Researcher: The target is a Rap1a immunity protein domain-containing protein from an unclassified Novosphingobium.

Target sequence: MFSFLLAAAAANQVPFSKDRDVRCLAAYLVAAGEAQDDASVSAEDKAGIQSIVMYFLGKLSARRPDADLRGEVMTLVGSPGYSALLTADIQNCSAEAEERGKYLSSFGDTPDPAKPAAAKP

Starting binder sequence: MRYRNARRFQRRVAKLLDAFLERADDETRRRLEAASREASEFLSENFGDPGDPESYAAPILLYFLGQL

Backbone model:
């Protein structure tokens, strides 16, 4: 976080991608890069970060198959003041992926809308 | 710390994938196979090949989940 720059000049809004999924993809790509350089991050934690990267990449590949996602991410990450977004984005973006996983798990564990008794012997 | 839910998340997705594949038609299976190849290539290019191939199982499944 740029302590003095954020207080004064960075008030010129960090250019947000209009696409929240690109913000989430970028935040978790940065986290993944930091985790690769950090020997204290377990393989399990690295896989968790990578899972969230891939979740948003999957959303974007389906919704925007022709977009230059690498270019959009690099533009966003290179923007002045971008690092001030990282903590909030990392927290906010993981909630969606976790909620999606819980929702899908409920189909596997709860009484089923299509009577998944057929999925049992 | 904020990543410690990954294993629980992996297990949830793996259970759903097994049930999903049991019922999936051929088109859906082909889509999953294509998504798996795309995800594996991205992961290898950006994060390297894993020593344990199961290290990438959850990221691959989450890629497919994001596409749904």
């Amino acid at each position: 976080m740029f302590s003095f720059l954020l207080a004064a000049a960075a008030a010129n809004q960090v250019p947000f991608s209009k696409d929240r999924d690109v913000r989430c993809l970028a935040a978790y790509l940065v986290a993944a890069g930091e985790a690769q350089d950090d020997a204290s991050v377990s393989a399990e934690d690295k896989a968790g970060i990578q899972s969230i990267v891939m979740y948003f990449l999957g959303k974007l590949s389906a919704r925007r198959p022709d977009a230059d996602l690498r270019g959009e991410v690099m533009t966003l990450v290179g923007s002045p003041g971008y690092s001030a977004l990282l903590t909030a984005d990392i927290q906010n973006c993981s909630a969606e992926a976790e909620e999606r996983g819980k929702y899908l798990s409920s189909f596997g564990d709860t009484p089923d809308p299509a009577k998944p008794a057929a999925a049992k012997p | 710390m904020r990543y410690r839910n990954a294993r629980r998340f992996q297990r949830r997705v793996a259970k759903l994938l097994d049930a999903f594949l049991e019922r999936a038609d051929d088109e859906t299976r082909r889509r999953l196979e294509a998504a798996s190849r795309e995800a594996s290539e991205f992961l290898s290019e950006n994060f390297g090949d894993p020593g344990d191939p199961e290290s990438y199982a959850a990221p691959i499944l989450l890629y497919f989940l994001g596409q749904l």

Modeller: Nothing here is measured in a lab: the structures are computed, and each effect is judged from those predictions.

Researcher: What happens in the first round, with binder Asn46 to Pro and Tyr63 to Phe?

Modeller: Predicted affinity falls. Position 46, in the binder's second helix, has little target contact either way. On the third helix, Phe63 keeps target Leu57 and Gly58 but trades Met54 for Ser61. The pose shifts, and binder Phe47 loses its hold on target Ala32 and Gln36. Either the missing hydroxyl or a proline straining the helix could be responsible.

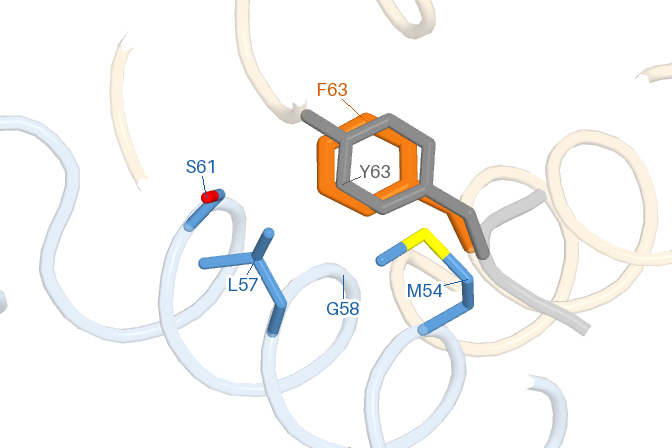
Tyr63 to Phe near target Met54, Leu57, Gly58 and Ser61, with the old side chain gray, the new one orange and target residues blue. Throughout, dashed lines are the polar contacts of just the one model drawn; the text counts only contacts that most of the models share.

Researcher: What about Arg7 to Tyr with Gly66 to Glu?

Modeller: Predicted affinity falls sharply, and the binder cannot be placed reliably. Arg7, on the first helix, forms a salt bridge with target Glu44 that tyrosine cannot make. Gly66 lies near target Tyr55, Gly58 and Lys59, where glutamate may lack room.

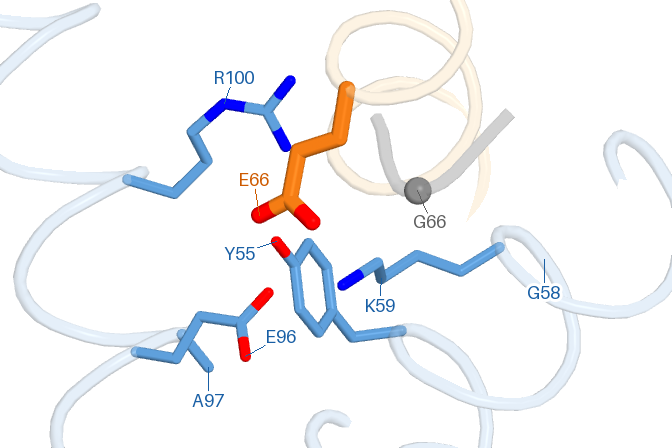
Gly66 to Glu, laid onto the parent's pose, near target Tyr55, Gly58 and Lys59.

Researcher: And Arg23 to Glu with Tyr63 to Ser?

Modeller: The pair underperforms in silico. Position 23 makes no lasting target contact with either charge. Serine at 63 reaches only target Gly58, giving up the ring's contacts with Met54 and Leu57, and the pose shifts. Uncovering that hydrophobic patch is a plausible cost.

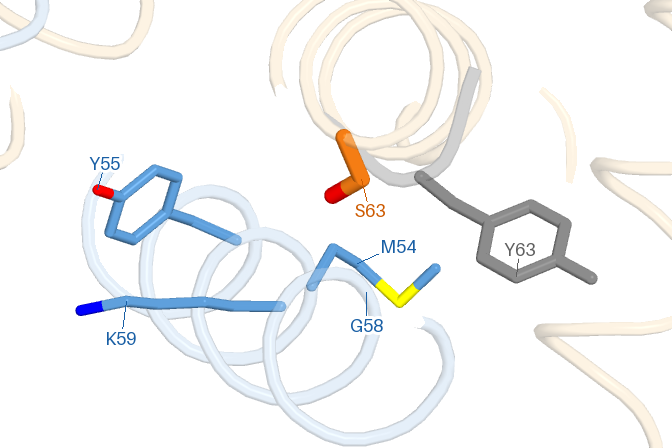
Tyr63 to Ser near target Met54 and Gly58, with the old binder laid onto the new pose.

Researcher: How do Asn5 to Lys and Phe42 to Arg fare?

Modeller: Predicted affinity decreases. Lys5, on the first helix, gains contact with target Ser94. But Phe42, on the second, rests against target Leu29, Met54 and Leu57, whereas arginine only skims the area in a shifted pose. A charged group probably suits that greasy surface poorly.

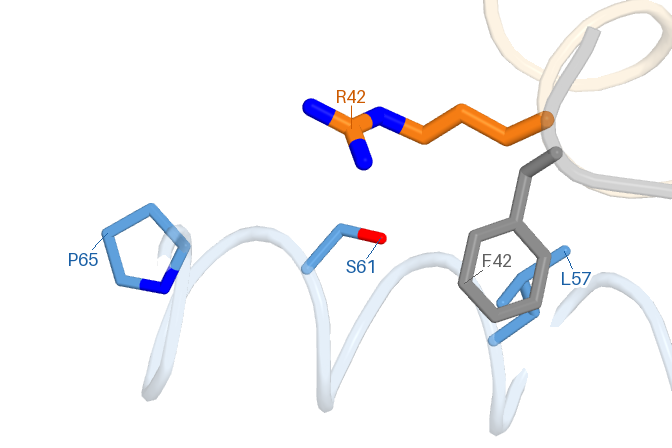
Phe42 to Arg near target Leu57, Ser61 and Pro65, with the old binder laid onto the new pose.

Researcher: Next is Ala6 to Arg with Tyr63 to Val.

Modeller: This underperforms badly in silico, with no dependable binding arrangement. In the parent sequence, Ala6 just brushes target Glu44, while Tyr63 covers Met54, Leu57 and Gly58. Arginine may be too bulky and valine too short, but their effects cannot be separated.

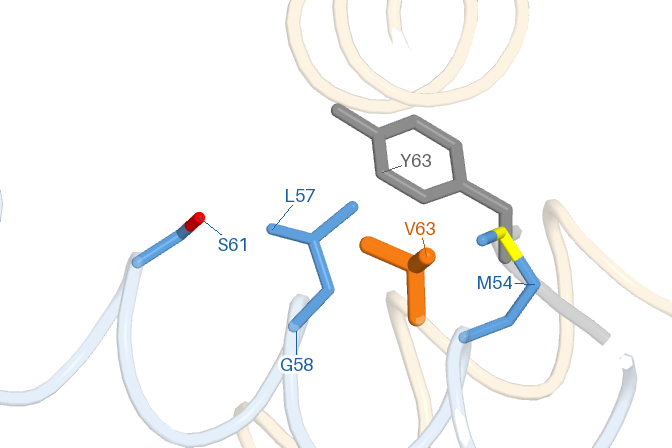
Tyr63 to Val beside target Met54, Leu57, Gly58 and Ser61.

Researcher: What do Ala39 to Phe and Gly66 to His do?

Modeller: Predicted affinity falls. Both replace small residues that hardly reach the target. Phe39, on the second helix, now meets target Met54 and Leu57, and His66 meets Gly58, Lys59 and Ala62. However, the pose shifts, parting binder Phe42 from target Met54 and binder Phe47 from target Ala32. The added bulk seems to displace existing contacts.

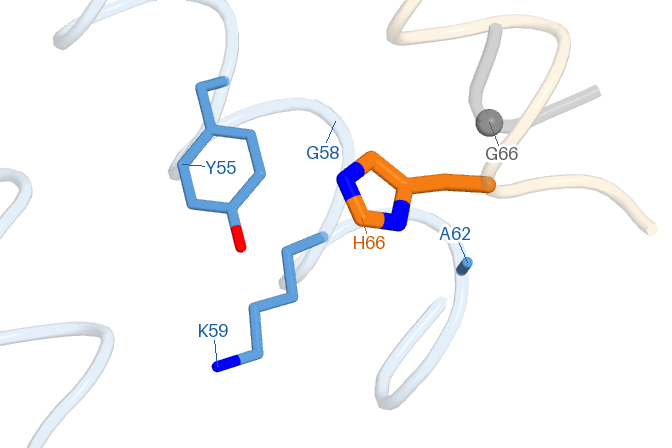
Gly66 to His near target Gly58, Lys59 and Ala62, with the old binder laid onto the new pose.

Researcher: And Gln10 to Tyr with Leu62 to Val?

Modeller: Predicted affinity rises sharply, and this becomes the parent sequence. Gln10, on the first helix, only grazes target Ala47, whereas tyrosine lies against Ala47 and Gly48, small residues that leave room for a flat ring. Val62, on the third helix, keeps target Ser51 and Tyr55 and adds Met54. The pose shifts, bringing binder Tyr3, Asn5 and Ala6 against target Ala31, Ser94 and Gly48, respectively. Similar gains accompany earlier losses, so the fit at 10 and 62 more likely explains the rise.

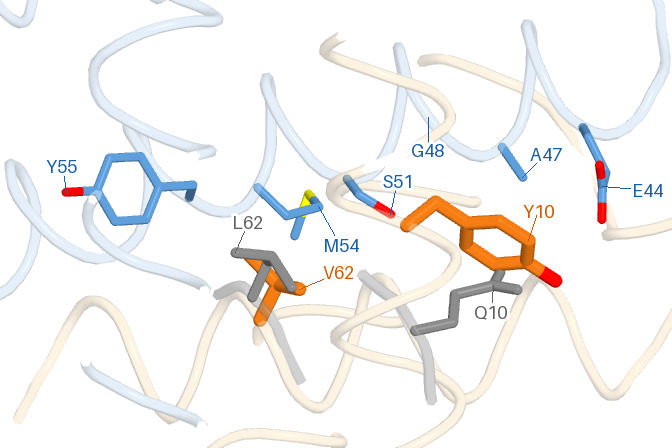
Leu62 to Val and Gln10 to Tyr, with target Ala47, Gly48, Ser51, Met54 and Tyr55.

Researcher: From there, what about Phe20 to Lys and Phe47 to Met?

Modeller: Predicted affinity decreases steeply, and the binder's placement becomes uncertain. Phe20, on the first helix, contacts target Phe107, while Phe47, on the second, nestles against Ala32, Gln50 and Val53. Losing both rings probably weakens two separate hydrophobic anchors.

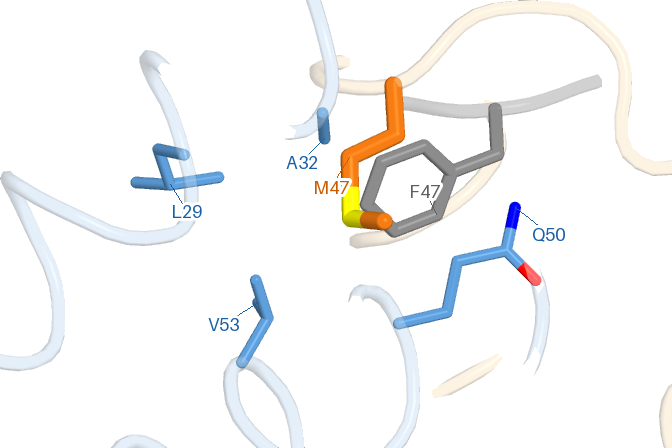
Phe47 to Met near target Leu29, Ala32, Gln50 and Val53.

Researcher: How about Ala39 to Trp with Leu43 to Tyr?

Modeller: They underperform by a wide margin in silico. Trp39 reaches target Met54, but Tyr43 gives up leucine's contact with that residue and merely brushes Gln50. The pose shifts, and binder Phe42 loses target Val53 and Met54. Again, larger side chains on the second helix appear to crowd their neighbours.

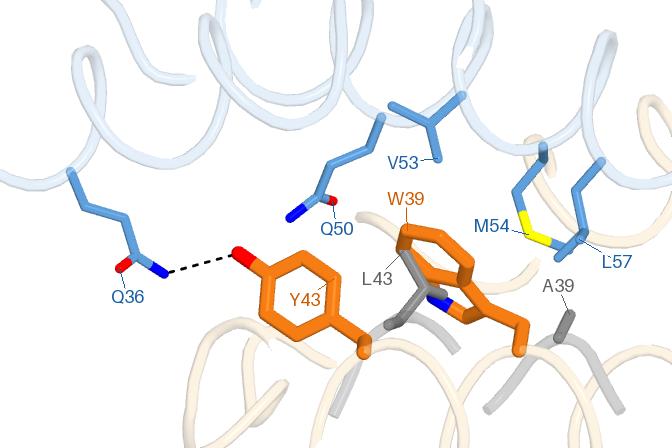
Leu43 to Tyr and Ala39 to Trp near target Gln50, Val53 and Met54, with the old binder laid onto the new pose.

Researcher: What follows from Phe9 to Ile and Val62 to Ser?

Modeller: Predicted affinity decreases. From the first helix, Phe9 spans target Ser51, Ile52, Tyr55, Ala97 and Gly101. Isoleucine keeps Ile52 and Ala97 and adds Glu98, but loses the rest. Ser62 loses target Met54. Both replacements remove nonpolar surface around target Tyr55, which may explain the result.

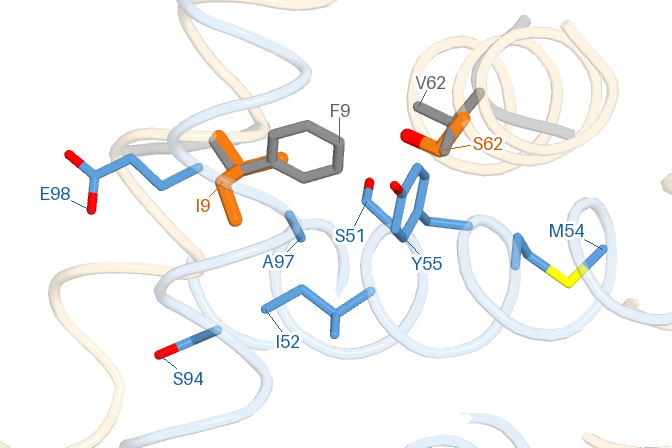
Phe9 to Ile and Val62 to Ser, with target Ser51, Ile52, Met54, Tyr55 and Ala97.

Researcher: And Val62 to Ile with Leu68 to Gln?

Modeller: This outperforms the parent sequence in silico, and both replacements carry forward. Ile62 touches the same target Ser51, Met54 and Tyr55, perhaps filling the space better while keeping valine's branching near the backbone. Position 68, at the binder's tail, only grazes target Arg100 either way. Binder Tyr10 and Arg11 also gain contact with target Glu44. Ile62 is the likelier contributor, though it is not tested alone.

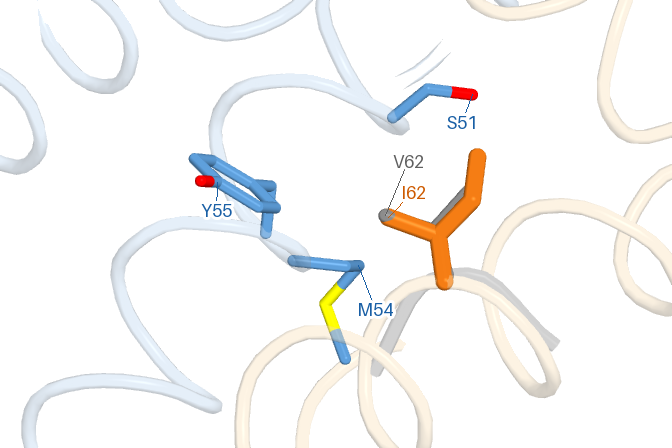
Val62 to Ile beside target Ser51, Met54 and Tyr55.

Researcher: What about Asn5 to Phe with Tyr10 to Gln?

Modeller: There is a large fall in predicted affinity. Asn5 sits against target Ser94 and Glu98, a polar patch that phenylalanine scarcely reaches. Gln10 keeps target Ala47 and adds Ser51 but loses Glu44. This fits a role for Tyr10 in the earlier rise, although Phe5 could share the cost.

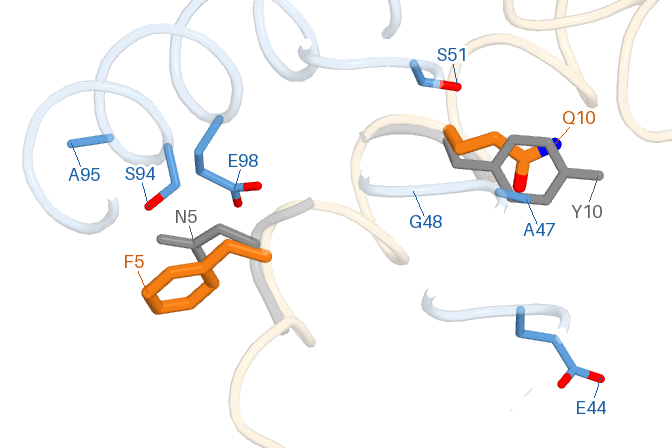
Tyr10 to Gln and Asn5 to Phe, with target Glu44, Ala47, Ser51, Ser94 and Glu98.

Researcher: Next come Pro59 to Gln and Gln67 to Leu.

Modeller: Predicted affinity falls a long way, and the binder adopts a different pose. On the third helix, Gln67 contacts target Gly58 and Ala62 and hydrogen-bonds to Ser61. Leucine's side chain cannot make that bond, and it loses regular target contact. Pro59 only skirts target Gln50, Ser51 and Met54, while its replacement ends up near Leu104. Proline's role may be to shape the binder.

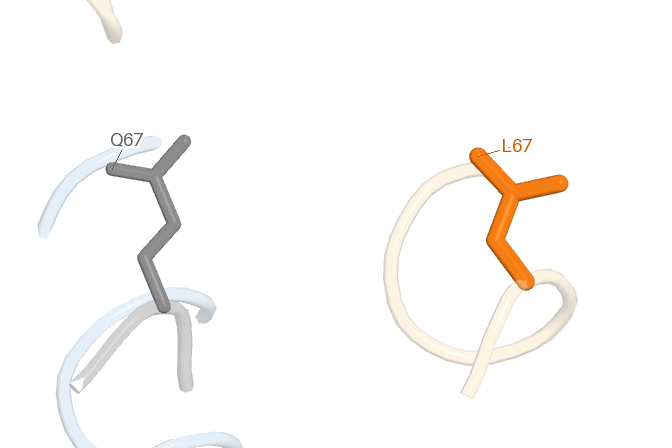
Gln67 to Leu, with the old binder laid onto the new pose and no target residue close enough to draw.

Researcher: How do Phe47 to Leu and Pro59 to Val compare?

Modeller: They underperform in silico. Leu47 retains target Val53 but loses Ala32 and Gln50, suggesting that the ring's reach matters. Val59 makes firmer contact with target Met54 than proline does, yet the pair still comes out behind.

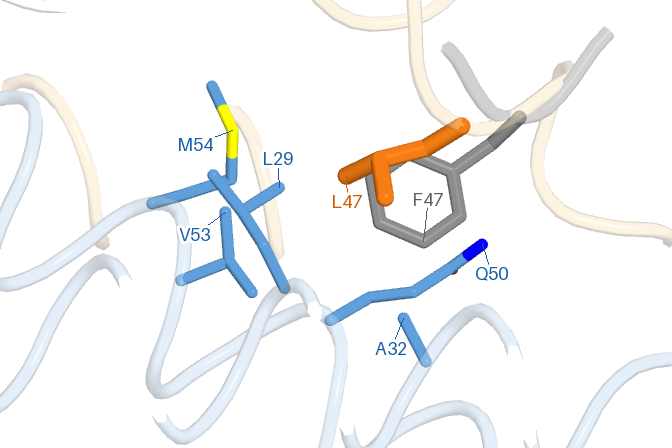
Phe47 to Leu near target Ala32, Gln50 and Val53.

Researcher: And Leu16 to Val with Phe42 to Met?

Modeller: Predicted affinity decreases greatly. Position 16, on the first helix, touches target Leu104 either way. Met42 keeps target Leu57 but loses Val53 and Met54, and as the pose shifts, binder Phe47 leaves target Gln50 and Val53. With arginine at 42 also in a losing pair, that site may need a broad ring.

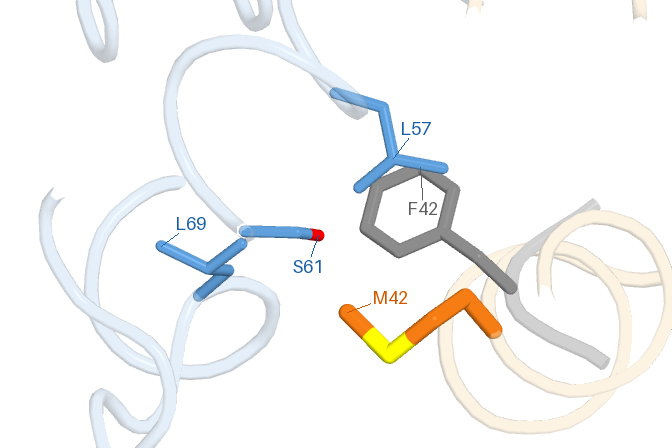
Phe42 to Met near target Leu57, Ser61 and Leu69, with the old binder laid onto the new pose.

Researcher: What happens with Pro59 to Lys and Ile62 to Thr?

Modeller: The design underperforms heavily in silico and sits in a different pose. Lys59 finds no stable partner on the target. Thr62 leaves isoleucine's site on target Ser51, Met54 and Tyr55 and only brushes Leu104. As with serine, a hydroxyl may suit that site poorly, though losing proline could also matter.

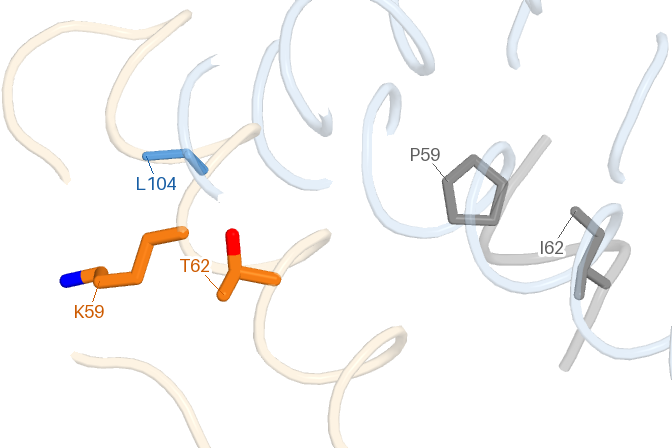
Ile62 to Thr and Pro59 to Lys, with target Leu104 and the old binder laid onto the new pose.

Researcher: What about Pro59 to Leu with Tyr63 to Trp?

Modeller: Predicted affinity falls steeply. Leu59 presses more closely against target Gln50, Ser51 and Met54. Trp63 keeps Met54, Leu57 and Gly58 but loses the hydrogen bond that Tyr63 makes to target Ser61 in this parent sequence. Binder Phe42 also loses target Val53 and Met54, so the larger residues may be pushing it aside.

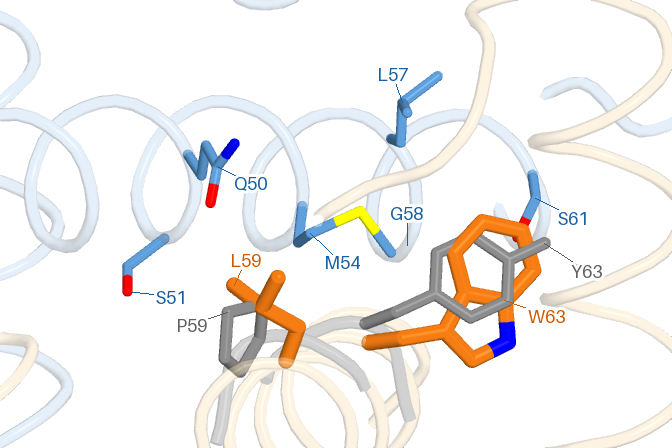
Tyr63 to Trp and Pro59 to Leu, with target Gln50, Ser51, Met54, Leu57 and Ser61.

Researcher: And Asn5 to Ser with Arg11 to Glu?

Modeller: Predicted affinity is essentially unchanged, so the parent sequence stays. Ser5 keeps target Ser94 and hydrogen-bonds to Glu98. Glu11, on the first helix, forfeits arginine's salt bridge with target Glu44. Either that bridge contributes little or the new hydrogen bond offsets its loss.

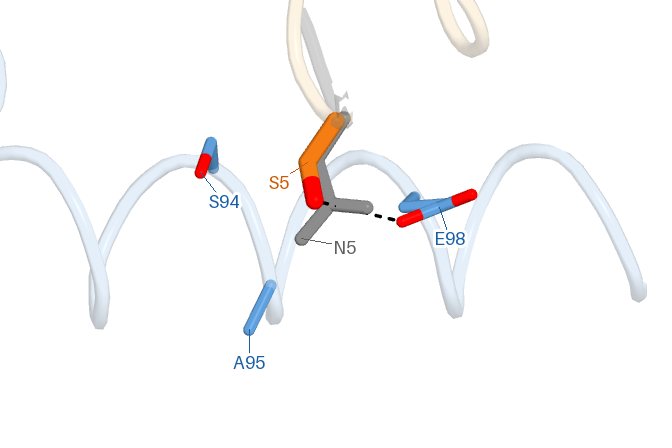
Asn5 to Ser beside target Ser94, Ala95 and Glu98.

Researcher: Which design is best overall?

Modeller: The one with Gln10 to Tyr, Leu62 to Ile (by way of Val) and Leu68 to Gln. It far outperforms the start in silico, and its interface is predicted with confidence.

Final binder sequence: MRYRNARRFYRRVAKLLDAFLERADDETRRRLEAASREASEFLSENFGDPGDPESYAAPILIYFLGQQ

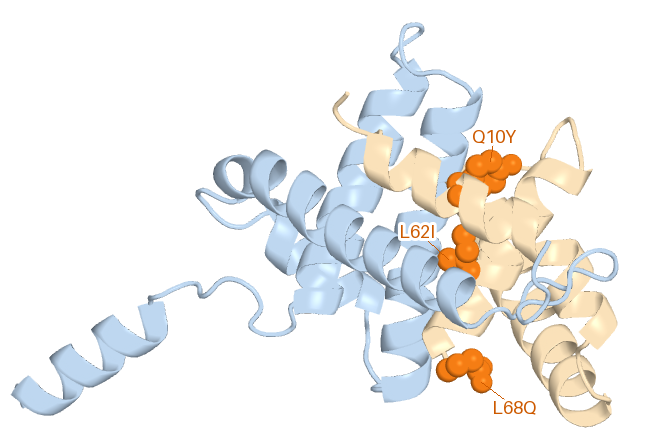
The whole final complex, with the target pale blue, the binder pale orange and side chains that differ from the start as orange spheres.

Researcher: What does this target want from a binder?

Modeller: Every round pairs two replacements, so preferences at single positions are inferences. The predictions favor close, largely hydrophobic coverage of the target helix from Glu44 to Ala62. On the binder's first helix, that means aromatic rings: Phe9 between target Ile52 and Ala97, and Tyr10 over Glu44 and Ala47. On the second, Phe42, Leu43 and Phe47 cover target Val53, Met54 and Leu57. On the third, they favor branched, nonpolar Ile62 against target Ser51, Met54 and Tyr55, with Tyr63 and Gln67 hydrogen-bonding to Ser61.

At the edge, a small polar residue suits binder position 5. Binder Arg7, Arg11 and Arg12 pair with target Asp45, Glu44 and Glu98, respectively, although Arg11 appears replaceable.

The predictions argue against bulk at binder positions 39 and 66, polar residues at 62, replacing Pro59 or Tyr63, and removing the rings at 9, 10, 42 and 47. Above all, avoid side chains that add contacts of their own while dislodging Phe42 and Phe47.